The target was a PqqD family protein from Bacillota.

Target sequence: MEPIASPTRSDLLQKINEKKYRVNSDYLLREIAGEYAIIPVGTACQISNAVMVPNDTAAFLWNAFQQPRTISEVVAQALEEYEAAEDTIQNSALNFVHDTLRYALLEEVISL

Starting nanobody sequence: EVQLVESGGGLVQPGGSLRLSCAASGFTFYDYDFSWVRQAPGKGLEWIGRILRDWLIMYNPSLKSLVTISRDNSKNTLYLQMNSLRAEDTATYYCATPDADGESPSESYWGQGTTVTVSS

Predicted starting complex, target first:
Amino acid sequence: MEPIASPTRSDLLQKINEKKYRVNSDYLLREIAGEYAIIPVGTACQISNAVMVPNDTAAFLWNAFQQPRTISEVVAQALEEYEAAEDTIQNSALNFVHDTLRYALLEEVISL
Amino acid sequence: EVQLVESGGGLVQPGGSLRLSCAASGFTFYDYDFSWVRQAPGKGLEWIGRILRDWLIMYNPSLKSLVTISRDNSKNTLYLQMNSLRAEDTATYYCATPDADGESPSESYWGQGTTVTVSS
């Protein structure tokens, strides 16, 4: 899998309350034998055959972006579940969105 | 200057295990994703997998059952654990990272490689 052109972390921060994102529906998160995996389905099987293994934080963030959400909305959800400081959670969410957009695992949702 | 140095290669019997290391210097290790790639003698490059920070690992599905990629950000070191090794796993193993600016789709910095030989 090769990275693509995508927003910088600074760009994401500037629009943290405005832009919405959703996981690419060509990838599914599954739990198999106590391990999470993100598996390409549909046309993604033809383009990418990588098996992806998230840690627990990535699995949470993946699930939080199953519906179109801003980064701020996902941070608010994470604050209800985790005892980390808001800045720590925000940095994690920004990095997750940055990294996953680079590989088309996450996509921006354009509101009409 | 960015430098990647692989180590841990050697001769191993079929069914054996080996852990390769990639020591990185000259950059902010945490901000980079890293790949393991191998090249069998007389063959092309074969991508093994890529690790994004500490939370997402992408594997070549043909190799997923044989390998585990990890990183230790406190030691600036990337690891490749290989198990149940077979003769076809004989190769030079490289760690690599893409250009930091994200303009190139391919790996820009490569280590020198470490050679693994699986032979009975």

All structures and binding effects described here were computed, not measured.

Round 1 introduced I57→V and A100→P into the binder. I57, in CDR2, formed a backbone hydrogen bond with target V53, while A100, in CDR3, had no steady partner. When these mutations were applied, predicted binding was about the same, and the starting design remained the baseline. V57 kept the bond, as a backbone interaction allows, and P100 only grazed target R102.

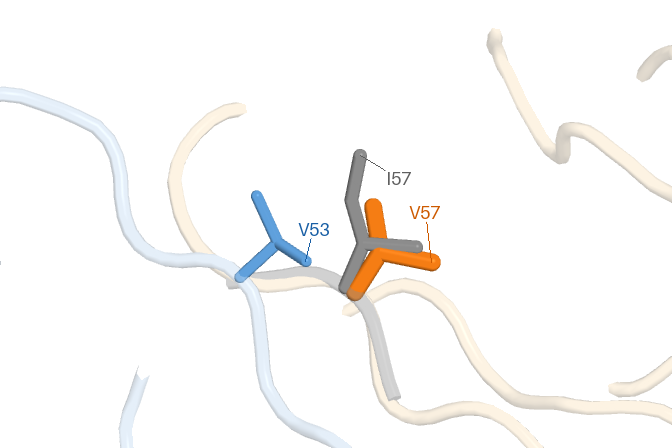
I57→V beside target V53, with the old side chain gray, the new one orange and the target blue. Only one of the repeated predictions is pictured each time, with dashes for its possible hydrogen bonds; the description keeps to bonds found in a majority of the models.

Round 2 combined L52→K, L56→I and I57→L. The original residues touched target Y103, P54 and V53, respectively. The variant seemed, in the prediction, to bind far less strongly than the baseline. It could not be placed reliably on the target, so contacts offered no explanation, though a charge at the hydrophobic position 52 may have been costly.

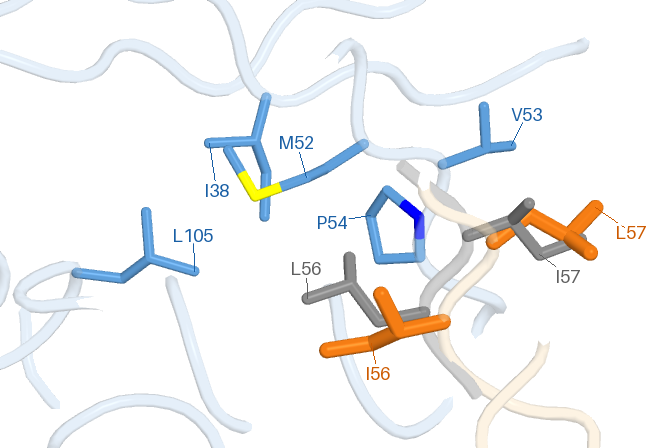
L56→I and I57→L near target M52, V53 and P54.

Round 3 tried R53→L, D54→S and E103→D. R53 lay against target N95 and formed a salt bridge with target D99, D54 bonded through its backbone to target N55, and E103 had no steady contact. With these mutations, predicted binding improved, and the variant became the baseline. L53 met target R9 and N95, S54 nestled against target N95, F96 and D99, and both hydrogen-bonded to that aspartate. Binder D31 gained a salt bridge to target R9, W55 lost its backbone bond to target N55, and D103 stayed free. A small, neutral hydroxyl group could probably approach target D99 where a carboxylate would be repelled.

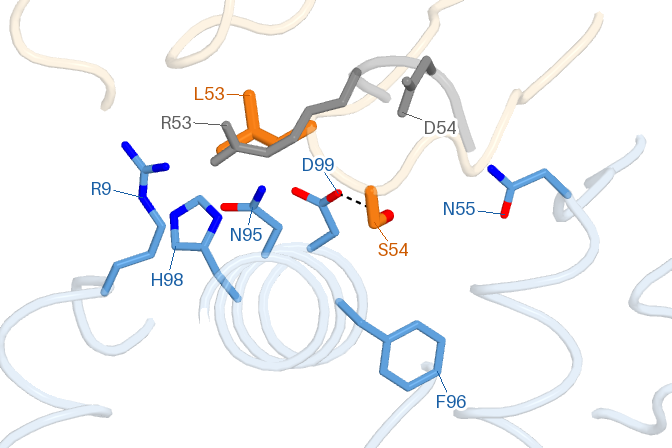
R53→L and D54→S among target R9, N55, N95, F96 and D99.

Round 4 paired L53→F with Y59→R. L53 rested on target R9 and N95, while Y59 bonded to the backbone of target V51 and leaned on target V53. When both were applied, modelled binding weakened sharply. No dependable pose emerged, leaving crowding at 53 or lost aromatic contact at 59 as guesses.

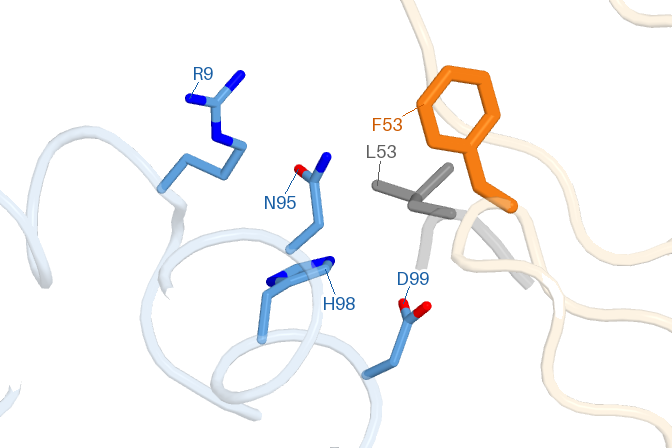
L53→F near target R9, N95, H98 and D99.

Round 5 tested S54→D and P105→G. S54 hydrogen-bonded to target D99, and P105 had no steady contact. The variant appeared to bind far less strongly than the baseline in the computation. D54 and W55 returned to their backbone bonds with target N55, while D31 and L53 let go of target R9. G105 merely brushed target E2 and P3. This reversal of round 3 fitted repulsion between binder D54 and target D99.

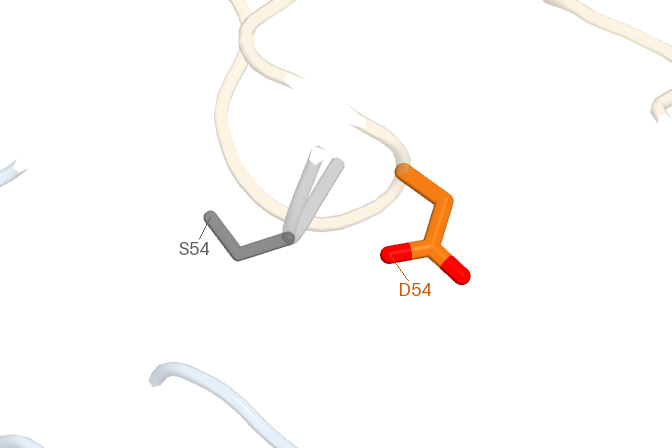
S54→D, with the old binder laid onto the new pose and no target residue close enough to draw.

Round 6 brought together D33→G, I57→V and Y59→R. D33, in CDR1, formed a salt bridge with target R102 despite the nearby negative charge of target D99. I57 and Y59 paired with the target backbone at V53 and V51. With this set, predicted binding fell steeply. The pose was uncertain, but losing the salt bridge or the tyrosine ring could have contributed.

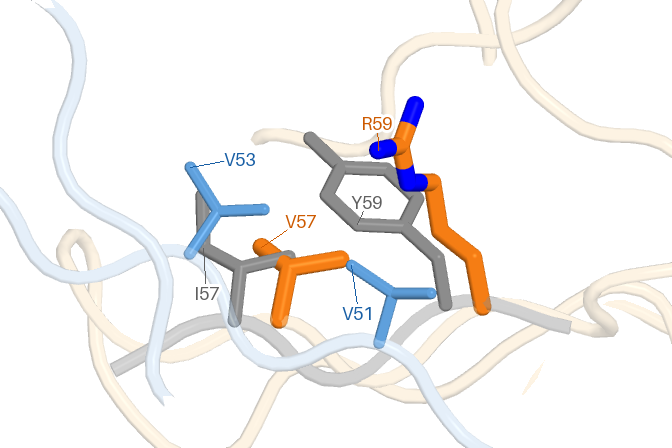
Y59→R and I57→V beside target V51 and V53.

Round 7 made L53→R and S54→H, replacing residues that both touched target N95 and bonded to target D99. When the pair was applied, binding was expected to weaken greatly. R53 only skimmed target H98, H54 bonded to target N95 instead, and binder D31 lost its salt bridge. The larger side chains probably could not sit as closely against the target helix.

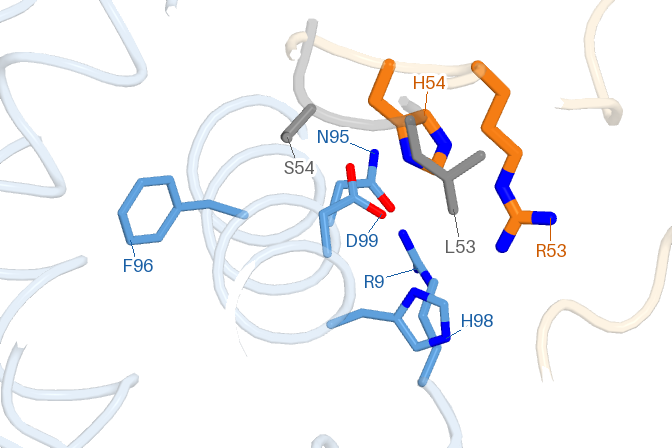
S54→H and L53→R near target R9, N95, H98 and D99.

Round 8 introduced D31→E, L53→G and Y59→W. D31 and L53 both engaged target R9, and Y59 lay over target V53. This variant seemed to have far lower predicted affinity than the baseline. E31 still touched target R9 but without a salt bridge, G53 kept only its backbone bond, and W59 leaned on target V51 instead. The backbone bonds survived, suggesting that side-chain fit mattered too.

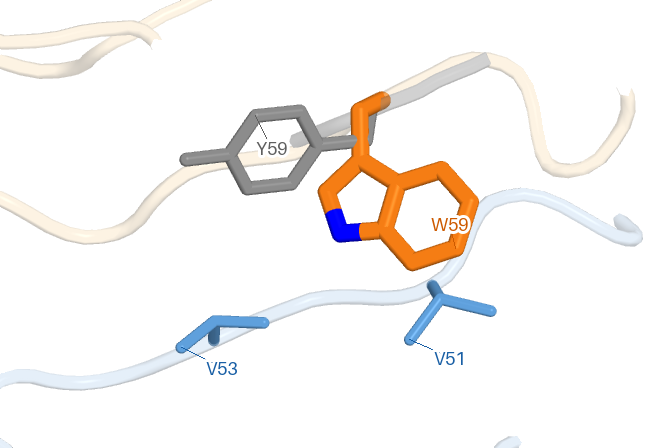
Y59→W beside target V51 and V53.

Round 9 tried D33→N, L52→F and S54→E. D33 paired with target R102, L52 touched target D99 and Y103, and S54 bonded to target D99. With these changes, computed binding dropped markedly. No arrangement was trustworthy, although another acid at 54 might again have been repelled by target D99.

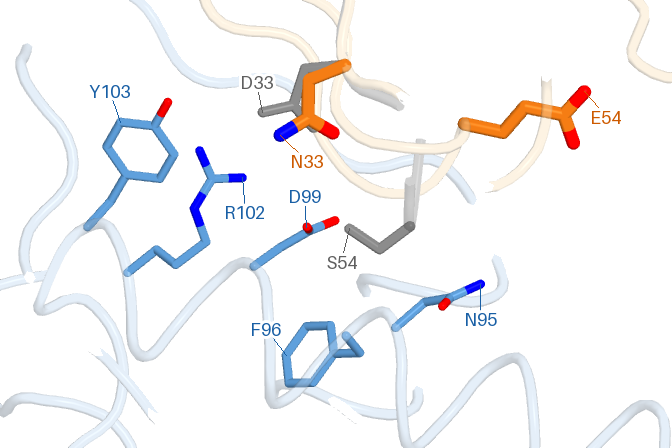
S54→E and D33→N, laid onto the earlier design's pose, near target F96, D99 and R102.

Round 10 combined D31→A and L52→N. D31 held the salt bridge to target R9, and L52 sat against target D99 and Y103. When both were applied, predicted binding weakened. A31 had no steady partner, and N52 kept target D99 but lost target Y103. Either the missing charge pair or the missing hydrophobic contact could have been responsible.

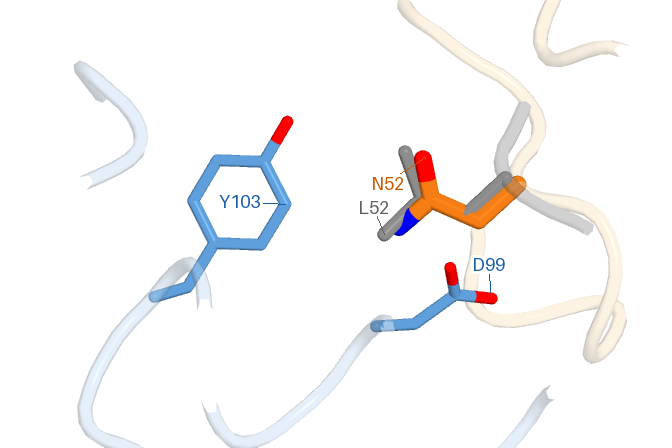
L52→N beside target D99 and Y103.

Round 11 tested L53→I, S54→D and I57→D. L53 and S54 bonded to target D99, and I57 to the backbone of target V53. As modelled, the variant seemed to bind much more weakly than the baseline. Its placement was unresolved, so the cause was unclear, though the result agreed with earlier acids at 54.

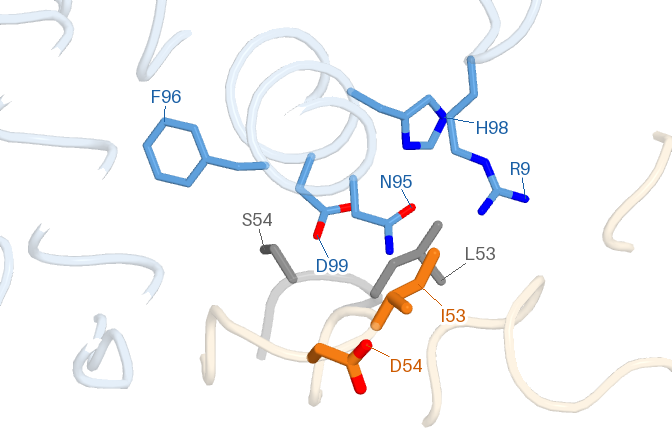
S54→D and L53→I, laid onto the earlier design's pose, near target R9, N95 and D99.

Round 12 made D31→L, R50→K and I57→P. D31 paired with target R9, R50 hydrogen-bonded to target Y103, and I57 to target V53. With this trio, expected binding declined sharply. There was no reliable structure to inspect, but proline lacks an amide hydrogen and may have disrupted pairing with the target strand.

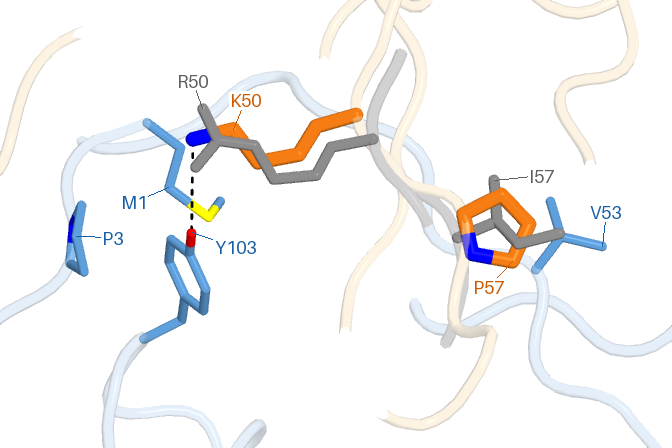
I57→P and R50→K near target M1, P3, V53 and Y103.

Round 13 introduced D33→Q, W55→R and L56→Y. D33 paired with target R102, W55 touched target N55, and L56 lay on target M52 and P54. When these were applied, binding was predicted to weaken greatly. The binder shifted: Y56 reached target I38, A58 and F96, R55 met target P54, and Q33 made only glancing contacts. Binder I57 switched its backbone bond to target M52, and Y59 lost its bond to target V51. The bulky tyrosine may have pushed the strands out of register.

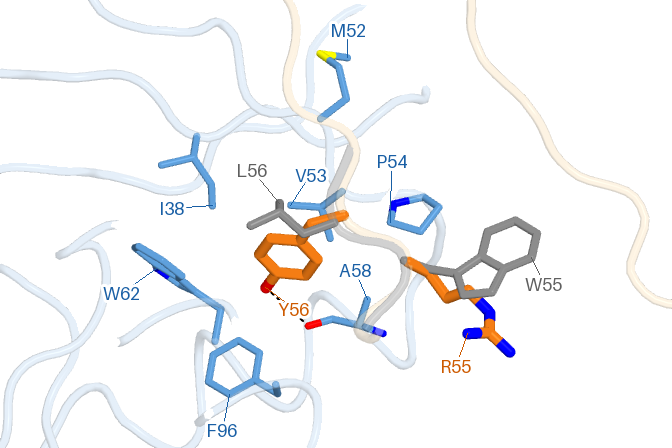
L56→Y and W55→R among target I38, M52, P54, A58 and F96.

Round 14 paired L52→F with L53→Y. L52 touched target D99 and Y103, and L53 target R9 and N95. The variant appeared far weaker than the baseline in predicted binding. The rings kept those neighbors, but Y53 lacked the backbone bond to target D99, and S54 no longer fitted snugly against target F96 and D99. Extra bulk probably propped the loop away from the helix.

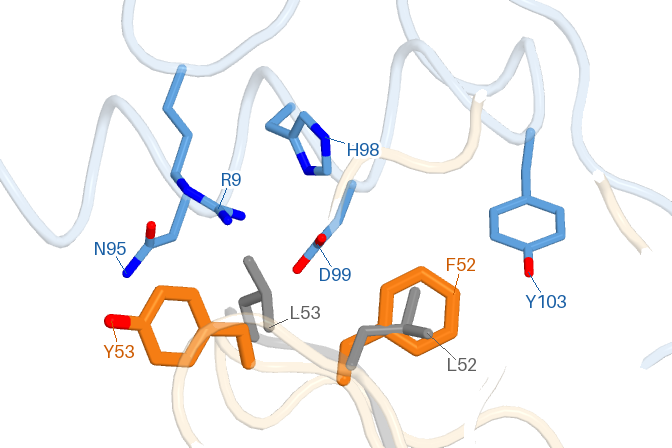
L53→Y and L52→F near target R9, N95, D99 and Y103.

Round 15 tried I57→V and M58→F, still on the round 3 baseline. I57 bonded to the backbone of target V53, and M58 touched target Y103. With these mutations, modelled binding improved, and both were carried forward. V57 kept its bond, F58 contacted target M52, Y103 and L105, and binder L56 gained contact with target V53. The ring likely filled this hydrophobic patch better. Round 1 hinted that valine was neutral, although neither mutation was tested alone.

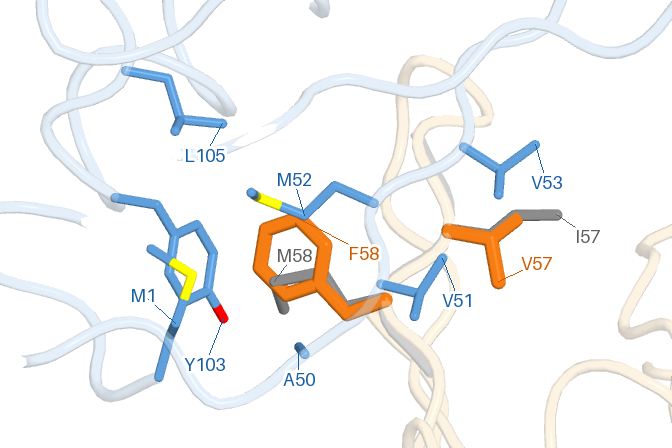
M58→F and I57→V among target M52, V53, Y103 and L105.

Round 16 combined S54→D and F58→M. S54 bonded to target D99, while F58 spanned target M52, Y103 and L105. When both were applied, computed binding weakened severely. M58 retained only target Y103, D54 again turned to target N55, and binder L53 lost target R9. Charge repulsion and reduced hydrophobic contact may both have played a part.

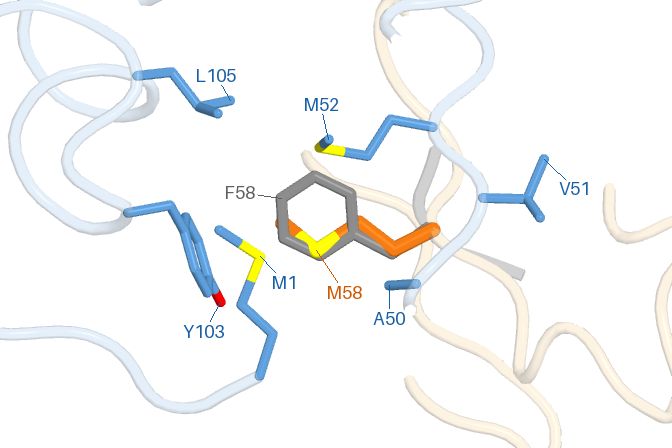
F58→M near target M52, Y103 and L105.

Round 17 tested W55→N and L56→I. W55 touched target N55, and L56 lay along target M52, V53 and P54. In the prediction, the variant seemed to bind more strongly than the baseline, and it was kept. Binder N55 still met target N55, and I56 held target P54 while reaching target A58 and F96, though F58 lost target L105. Tryptophan's bulk was apparently unnecessary, and isoleucine's branching may have suited this hydrophobic spot. L56→I had also appeared in round 2, a reminder that a group's outcome need not describe each member.

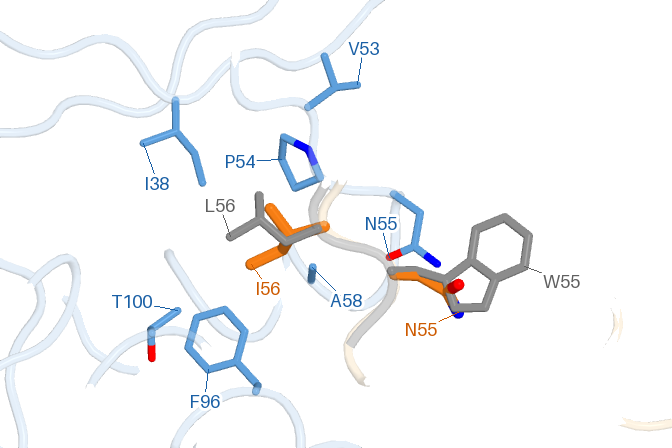
L56→I and W55→N among target P54, N55, A58 and F96.

The round 17 design was the best overall, with far better predicted binding than the start. It carried R53→L, D54→S, W55→N, L56→I, I57→V, M58→F and E103→D.

Final sequence: EVQLVESGGGLVQPGGSLRLSCAASGFTFYDYDFSWVRQAPGKGLEWIGRILLSNIVFYNPSLKSLVTISRDNSKNTLYLQMNSLRAEDTATYYCATPDADGDSPSESYWGQGTTVTVSS

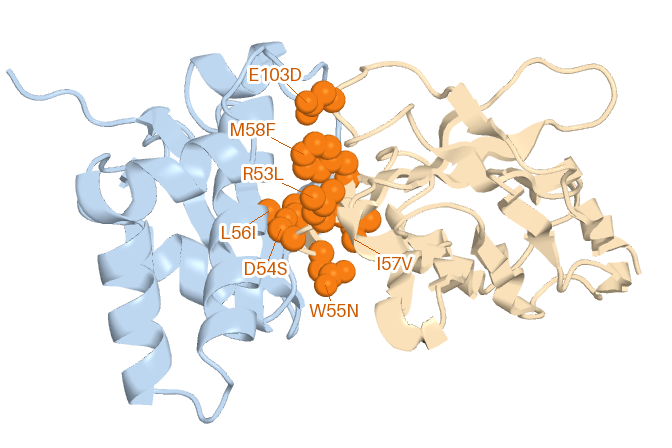
The whole final complex, with the target pale blue, the binder pale orange and the side chains changed from the start as orange spheres.

The predictions favored an interface carried by the binder's CDR2, although mutations always came in groups, so individual preferences remained inferences. Against the target helix, they favored leucines at 52 and 53 and a small, neutral hydrogen-bond donor, serine, at 54 facing target D99. Along the target strand, they favored valine or isoleucine at 57 and tyrosine at 59, with backbones paired to target V53 and V51. Hydrophobic I56 suited target P54, A58 and F96, aromatic F58 suited target M52 and Y103, and asparagine sufficed at 55. In CDR1, aspartates at 31 and 33 complemented target R9 and R102.

The predictions disfavored designs with an acid or a large residue at binder position 54, aromatic bulk at 52 or 53, proline or aspartate at 57, or arginine at 59, as well as those that gave up the CDR1 salt bridges or shifted the strand pairing.